Student: The target is a DUF4440 domain-containing protein from Actinomycetes: MSTTDRVAAGPAVDDPAVHAEVAAAFARYEAALVAGDQAVLNESFWASPDTVRFGIADHQQGIDELRAWRATQGPLDGRDTHDTRITTFGTDTAVVTTLFRYPGRPVVGRQSQTWVRMSVGWRIVSAHVSEIGSAST

The starting nanobody, numbered sequentially, is: EVQLQESGGGLVQAGGSLRLSCAASGSISSSKTMGWYRQAPGKQREVVAVILSSGKANYVDSVKGRFTISRDNAKNTVYLQMNSLKPEDTAVYYCNVWDSLTEVDEEWGKGTLVTVSS

The predicted pose of the binder on its target:
């Protein structure tokens, strides 16, 4: 049994307790998006100059740009998510991807987020958002 | 301790322009974010625009393309150039200063009234 390298090679994947924690953090974040809850939205992002968000039409580098940008954003009308996938690696890292739509928009949104368990809880350290088909018109 | 004083409000016809200024006295960290907010009668105060010390600005959708926020860090002053004004822009405009990296309390000005007539 030559398993030392394989046993030590990678983290546990999708530990159910860790997965449940990330699912709760993601659900809280998504509810805050719908409600326009600025405090929860800002708290959900890692408070660091290295945090990054690439939006559909903009981007923010660092938590200062993120919070200044967030201040000008309102609640999301009727945001609907589906096909959400959460994958956890060890106890402290996760990737969340989801599809989303808004009423009256004939496009599909895609969101990818990297979450890390910081001393203060789960935080988004990187986010990317795109749409399929919006540029054709 | 920071004190904020807005100026530049007044009455203007729709399609017109106004420029608001807000001077801060006292000590302001160069890291602080400055912004303009407004409150129409019977409505909650809402953000209009914010600007970081780097000069990077963000706007609510209802004013994009019409309003421009700027700042002069040497003078601790933030400006709001308002063009193509509409009656729905009528409000008391407030400036504020806040720090996104610390938990220091926000500071608010006393406001300046902007009235846009049709």
């Amino acid at each position: 049994m030559s398993t030392t390298d394989r046993v030590a090679a990678g983290p546990a994947v999708d530990d159910p307790a860790v997965h449940a924690e990330v699912a709760a953090a993601f659900a809280r974040y998504e509810a805050a998006l719908v409600a326009g809850d600025q405090a929860v939205l800002n708290e959900s992002f890692w408070a660091s100059p290295d945090t990054v968000r690439f939006g559909i039409a903009d981007h923010q580098q660092g938590i200062d740009e993120l919070r200044a940008w967030r201040a000008t954003q309102g609640p999301l009308d009727g945001r609907d998510t589906h096909d959400t996938r959460i994958t956890t690696f060890g106890t402290d890292t996760a990737v969340v991807t989801t599809l989303f739509r808004y009423p009256g928009r004939p496009v599909v949104g895609r969101q990818s987020q990297t979450w890390v368990r910081m001393s203060v809880g789960w935080r988004i350290v990187s986010a990317h958002v795109s749409e399929i088909g919006s540029a054709s018109t | 301790e920071v004190q904020l004083q807005e100026s530049g409000g007044g009455l203007v016809q729709a399609g017109g322009s106004l420029r608001l200024s807000c001077a801060a006295s006292g000590s302001i960290s160069s890291s602080k974010t400055m912004g303009w907010y407004r409150q129409a009668p019977g409505k909650q105060r809402e953000v209009v625009a914010v600007i970081l010390s780097s000069g990077k600005a963000n706007y609510v959708d209802s004013v994009k393309g019409r309003f421009t926020i700027s700042r002069d860090n040497a003078k601790n002053t933030v400006y709001l150039q308002m063009n193509s004004l509409k009656p729905e822009d009528t409000a008391v405009y407030y400036c504020n200063v806040w720090d996104s990296l610390t938990e220091v309390d926000e500071e608010w000005g006393k406001g300046t009234l902007v009235t846009v007539s049709s």

Tutor: Every structure and effect we discuss comes from a computed prediction, not a measurement.

Student: Give a verdict on N58Q: tighter, looser, or the same binding?

Tutor: Looser, in the prediction. N58, in the binder's CDR2, rests against the target's helix at A68, W69 and T72. The longer glutamine loses T72, while binder S100 gains contact with target I63 but loses its backbone hydrogen bond to R67. The extra length may shift the fit, and the starting design remains our template.

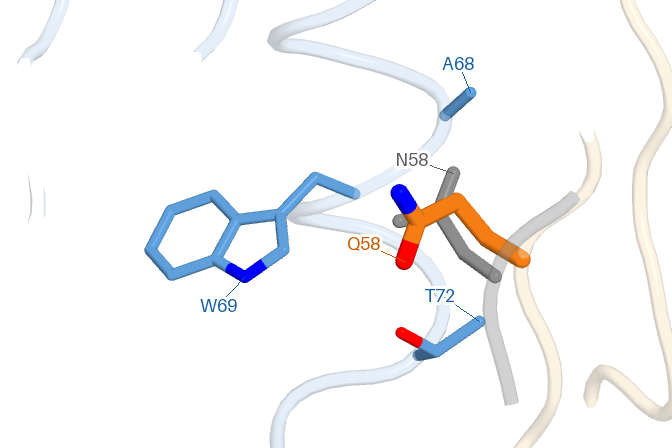
N58Q beside target A68, W69 and T72, with the old side chain gray, the new one orange and target residues blue. Here and below, any dashes link polar atoms that lie close in one sampled model; the text goes by what most predictions agree on, which may be fewer bonds.

Student: Is binding preserved with Y59G?

Tutor: No, it's predicted to fall sharply, with no reliable pose. Y59, in CDR2, only grazes target T72, so lost contact explains little. Glycine may instead loosen the nanobody's own structure.

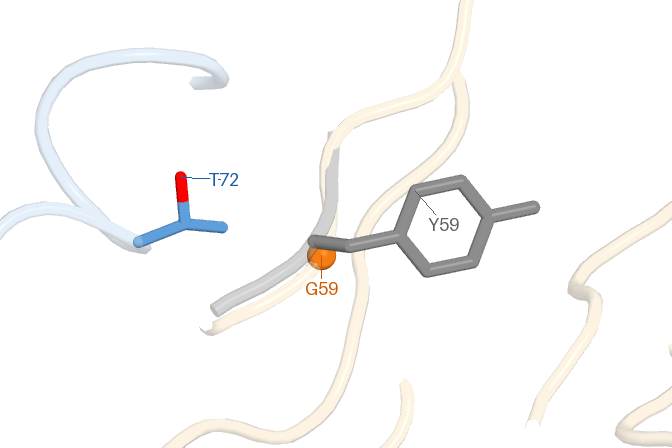
Y59G with target T72.

Student: Tell me what L52R+K56R+L101A does to affinity.

Tutor: It greatly lowers predicted affinity, and the pose becomes uncertain. In the template's CDR2, L52 lies against target D64, E65 and A68, while K56 forms a salt bridge with E65 and a hydrogen bond to the target's H59 backbone. L101, in CDR3, brushes target I63 and D64. The blame can't be divided among these mutations.

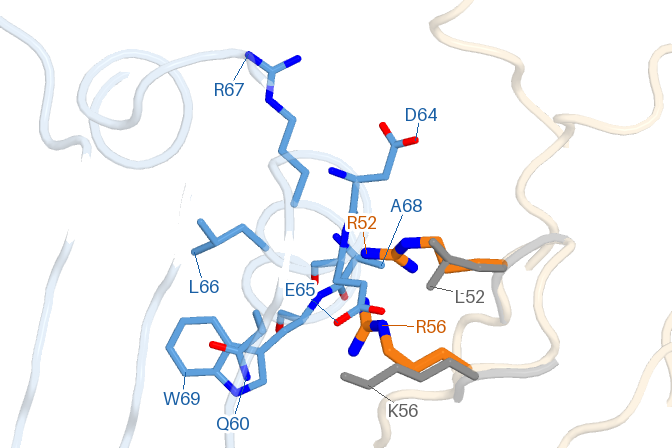
L52R and K56R overlaid on the template's pose, near target D64, E65 and A68.

Student: Is Y59F tighter, looser, or the same?

Tutor: About the same, as modelled, so the template stays. Phenylalanine skims target T72 as tyrosine does, with small contact changes in CDR3. Set beside glycine, this suggests that the ring matters and the hydroxyl is dispensable.

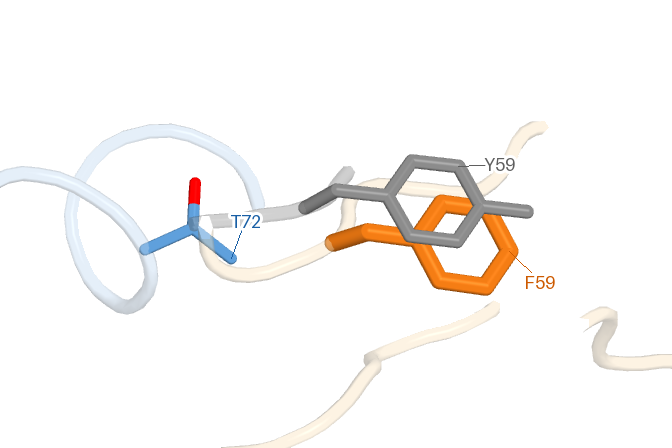
Y59F with target T72.

Student: Does K56S preserve binding?

Tutor: No, predicted binding is far weaker, with no dependable pose. Serine is uncharged and short, so it can't reproduce the salt bridge to target E65 and probably can't reach the target's H59 backbone.

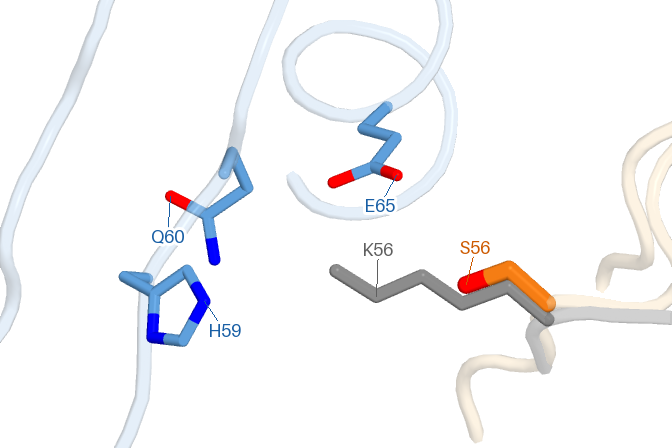
K56S with target H59, Q60 and E65.

Student: What does L52Y+Y59N+S100F do to affinity?

Tutor: It lowers computed affinity drastically and leaves the pose unresolved. S100, in CDR3, hydrogen bonds to target D64 and, through its backbone, to R67. Phenylalanine lacks the serine hydroxyl, but position 52 also grows and position 59 loses its ring, so the cause is open.

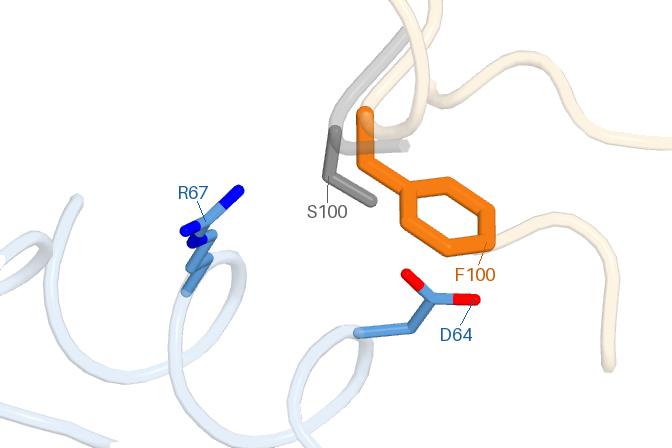
S100F overlaid on the template's pose, with target D64 and R67.

Student: What's your verdict on N58G?

Tutor: Much looser in the model, which finds no convincing pose. Glycine leaves no side chain to cover target A68, W69 and T72, and its flexibility may add to the cost.

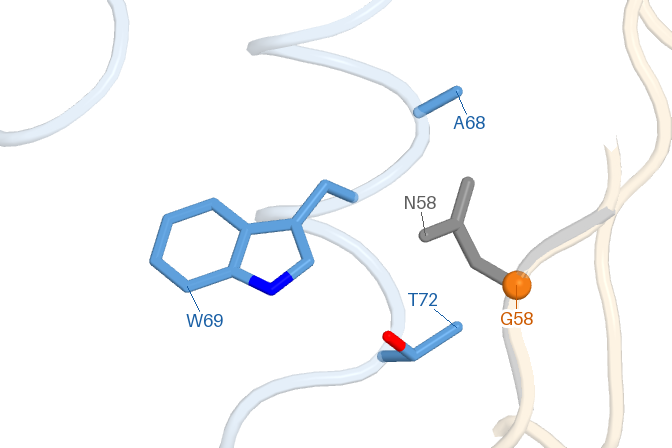
N58G overlaid on the template's pose, with target A68, W69 and T72.

Student: Is binding preserved in the L52W variant?

Tutor: No, it's expected to drop steeply, and the pose is uncertain. Leucine fits against the target's helix at D64, E65 and A68, where tryptophan is probably too bulky.

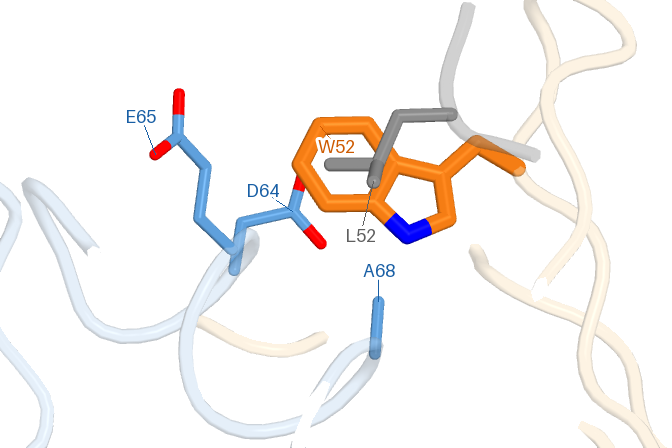
L52W with target D64, E65 and A68.

Student: Tell me what V50W does to affinity.

Tutor: It cuts predicted affinity severely, leaving no trustworthy pose. V50, in CDR2, sits on target A68. Alanine's small side chain lets the partners approach closely, and a large indole plausibly holds them apart.

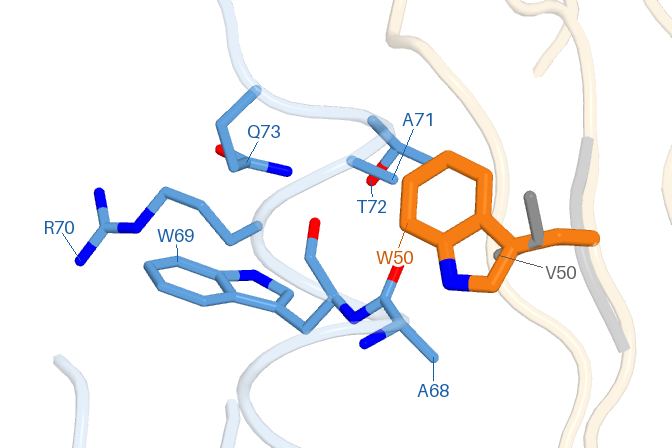
V50W overlaid on the template's pose, beside target residues A68 through Q73.

Student: Tighter, looser, or the same for K56I?

Tutor: Far looser, by prediction, without a settled pose. Isoleucine offers hydrophobic bulk but no charge for target E65 and no side-chain donor for the H59 backbone. Together with serine, it suggests that this site needs a long, positive side chain.

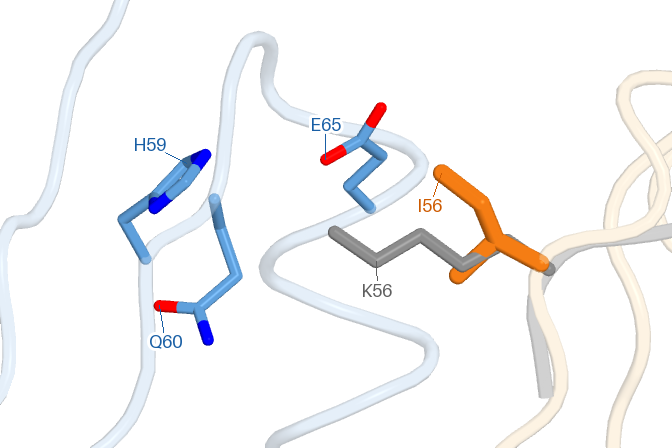
K56I with target H59, Q60 and E65.

Student: Does binding hold up with K56R+Y59H+W98R?

Tutor: No, modelled binding is greatly reduced and the pose is unclear. W98, in CDR3, leans on target R67, so arginine there could bring like charges together. That is only a possibility, since both CDR2 positions change too.

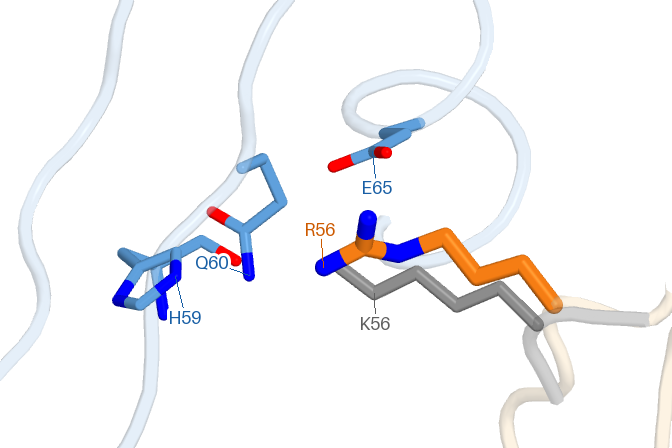
K56R overlaid on the template's pose, with target H59, Q60 and E65.

Student: What does K56R alone do to affinity?

Tutor: It lowers predicted affinity, though less than serine or isoleucine does. Arginine keeps the charge that suits target E65, yet no reliable pose emerges. Its broader tip may fit less well in this template, but there are no contacts to confirm that.

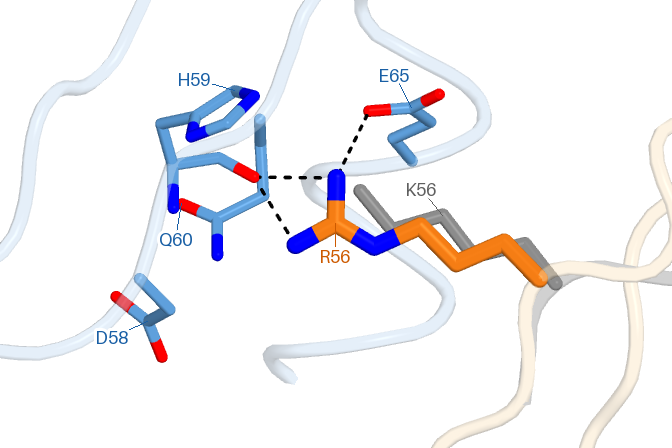
K56R with target D58, H59, Q60 and E65.

Student: Give a verdict on S31L+L52F+L101G.

Tutor: Much looser, as computed, with the pose in doubt. S31, in CDR1, has no consistent target contact, and glycine removes L101's light touch on target I63 and D64. Phenylalanine at 52 might crowd the helix, as suspected for tryptophan, but its effect isn't isolated.

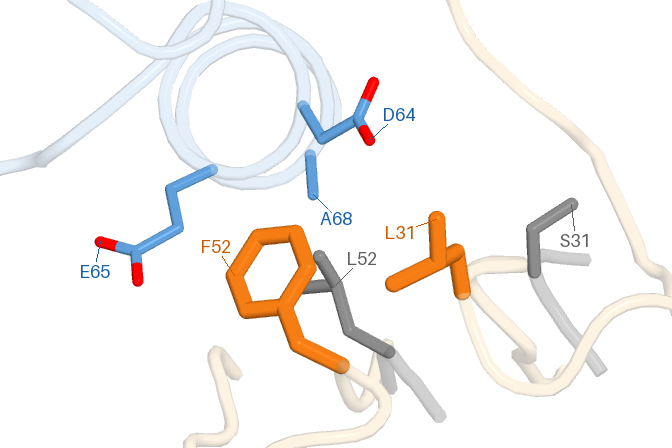
L52F and S31L with target D64, E65 and A68.

Student: Is binding preserved with L101Y?

Tutor: Preserved and improved, the prediction says. Where leucine only brushes target I63 and D64, tyrosine settles against I63 and reaches the target's loop at S48 and P49. Binder S100 also gains contact with I63. The broad ring seems to cover surface that leucine leaves unused, and this variant becomes the template.

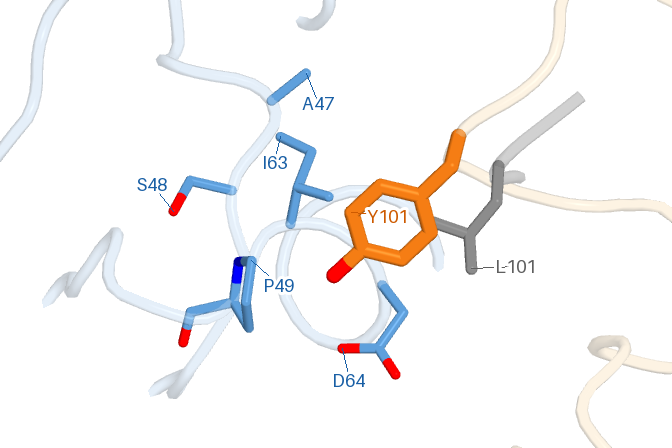
L101Y with target A47, S48, P49, I63 and D64.

Student: Tell me what N58F does on that template.

Tutor: It raises predicted affinity. Phenylalanine keeps target A68 and W69 and trades T72 for E65. A ring probably suits the alanine and tryptophan surface better than a polar amide. The gain comes even though binder K56 loses its hydrogen bond to target H59 and S100 loses contact with I63. The template now carries L101Y+N58F.

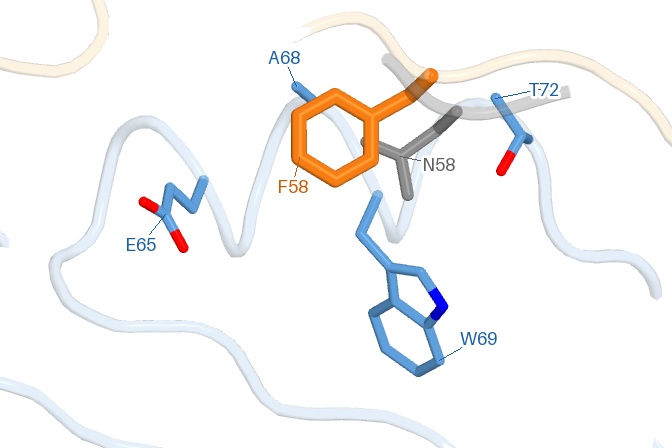
N58F with target E65, A68, W69 and T72.

Student: Is Y101Q tighter, looser, or the same?

Tutor: Much looser, in the model. In this template, Y101 spreads over target A47, S48, P49, I63 and D64. Glutamine gives up that packing for a hydrogen bond to D64 and a backbone hydrogen bond to R67. These apparently can't replace the surface the ring buries, so tyrosine stays.

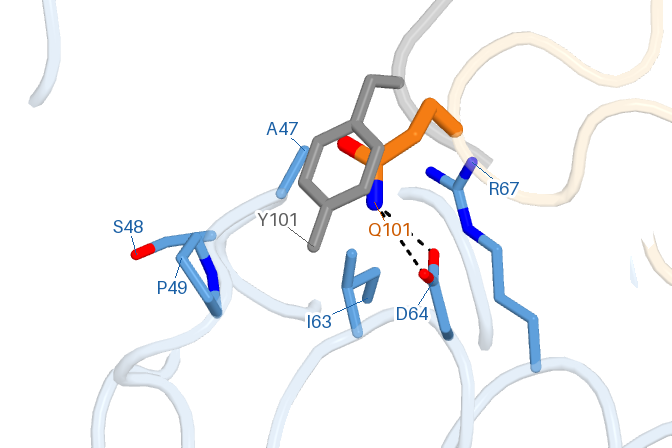
Y101Q with target A47, S48, P49, I63, D64 and R67.

Student: Does F58L preserve binding?

Tutor: No, predicted binding falls a long way. Leucine still meets target A68 and W69 but misses E65, while binder S100 regains I63. Hydrophobicity alone seems insufficient, and the ring's reach and flat shape probably matter, so phenylalanine stays.

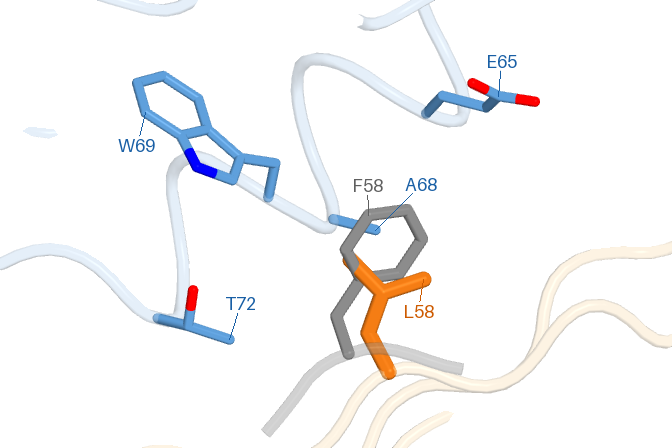
F58L with target E65, A68, W69 and T72.

Student: What does T33V+K56R+T102D do to affinity?

Tutor: It raises predicted affinity, and the variant becomes the template. In CDR1, T33 only grazes target D64, whereas V33 packs against A68. R56 keeps the E65 salt bridge and restores the hydrogen bond to the target's H59 backbone. Position 102, in CDR3, has no consistent target contact before or after.

Elsewhere, binder W98 gains target A68, and binder E103 packs against and hydrogen bonds to target N42. Binder S100 loses its hydrogen bond to D64, and Y101 slips off S48 and D64. No single mutation can take the credit. K56R alone is unfavorable on the starting design, so it may depend on its surroundings or be outweighed by the other changes.

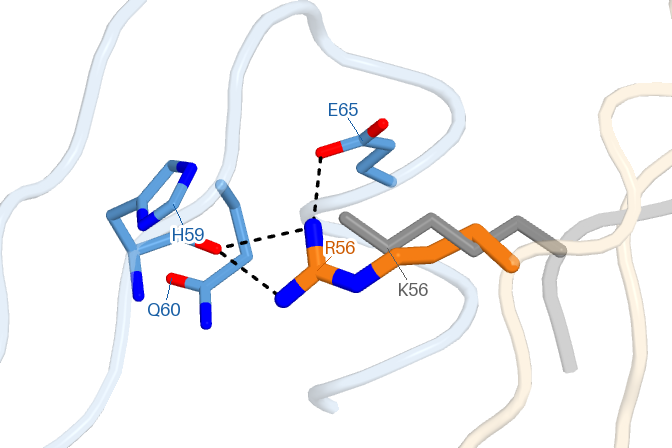
K56R with target H59, Q60 and E65.

Student: Which design comes out best overall?

Tutor: The one carrying T33V+K56R+N58F+L101Y+T102D, which has a confidently modelled interface and is predicted to bind far better than the start: EVQLQESGGGLVQAGGSLRLSCAASGSISSSKVMGWYRQAPGKQREVVAVILSSGRAFYVDSVKGRFTISRDNAKNTVYLQMNSLKPEDTAVYYCNVWDSYDEVDEEWGKGTLVTVSS

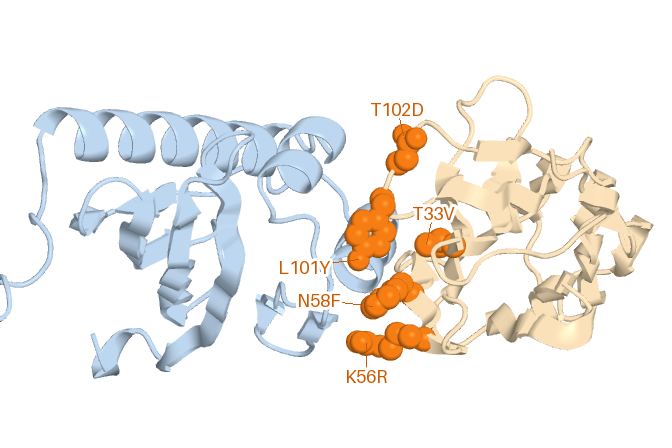
The final complex, with the target pale blue, the binder pale orange and the mutated side chains as orange spheres.

Student: So what does this target want from a binder?

Tutor: The predictions favor a close fit along the target's helix from I63 to T72. Compact hydrophobic side chains at binder positions 33, 50 and 52 surround target A68, and framework V47 meets T72. Aromatic rings are favored at 58, against target A68 and W69, and at 101, against I63 and the nearby loop. Position 56 needs a long, positive side chain for target E65, with lysine preferred in the starting design and arginine present in the best. Binder W98 and S100 engage target R67, and E103 reaches N42, although none is tested alone.

The predictions argue against tryptophan at 50 or 52, uncharged residues at 56, and smaller replacements for the rings at 58 and 101. They also favor keeping tyrosine or phenylalanine at binder position 59, even though it hardly meets the target.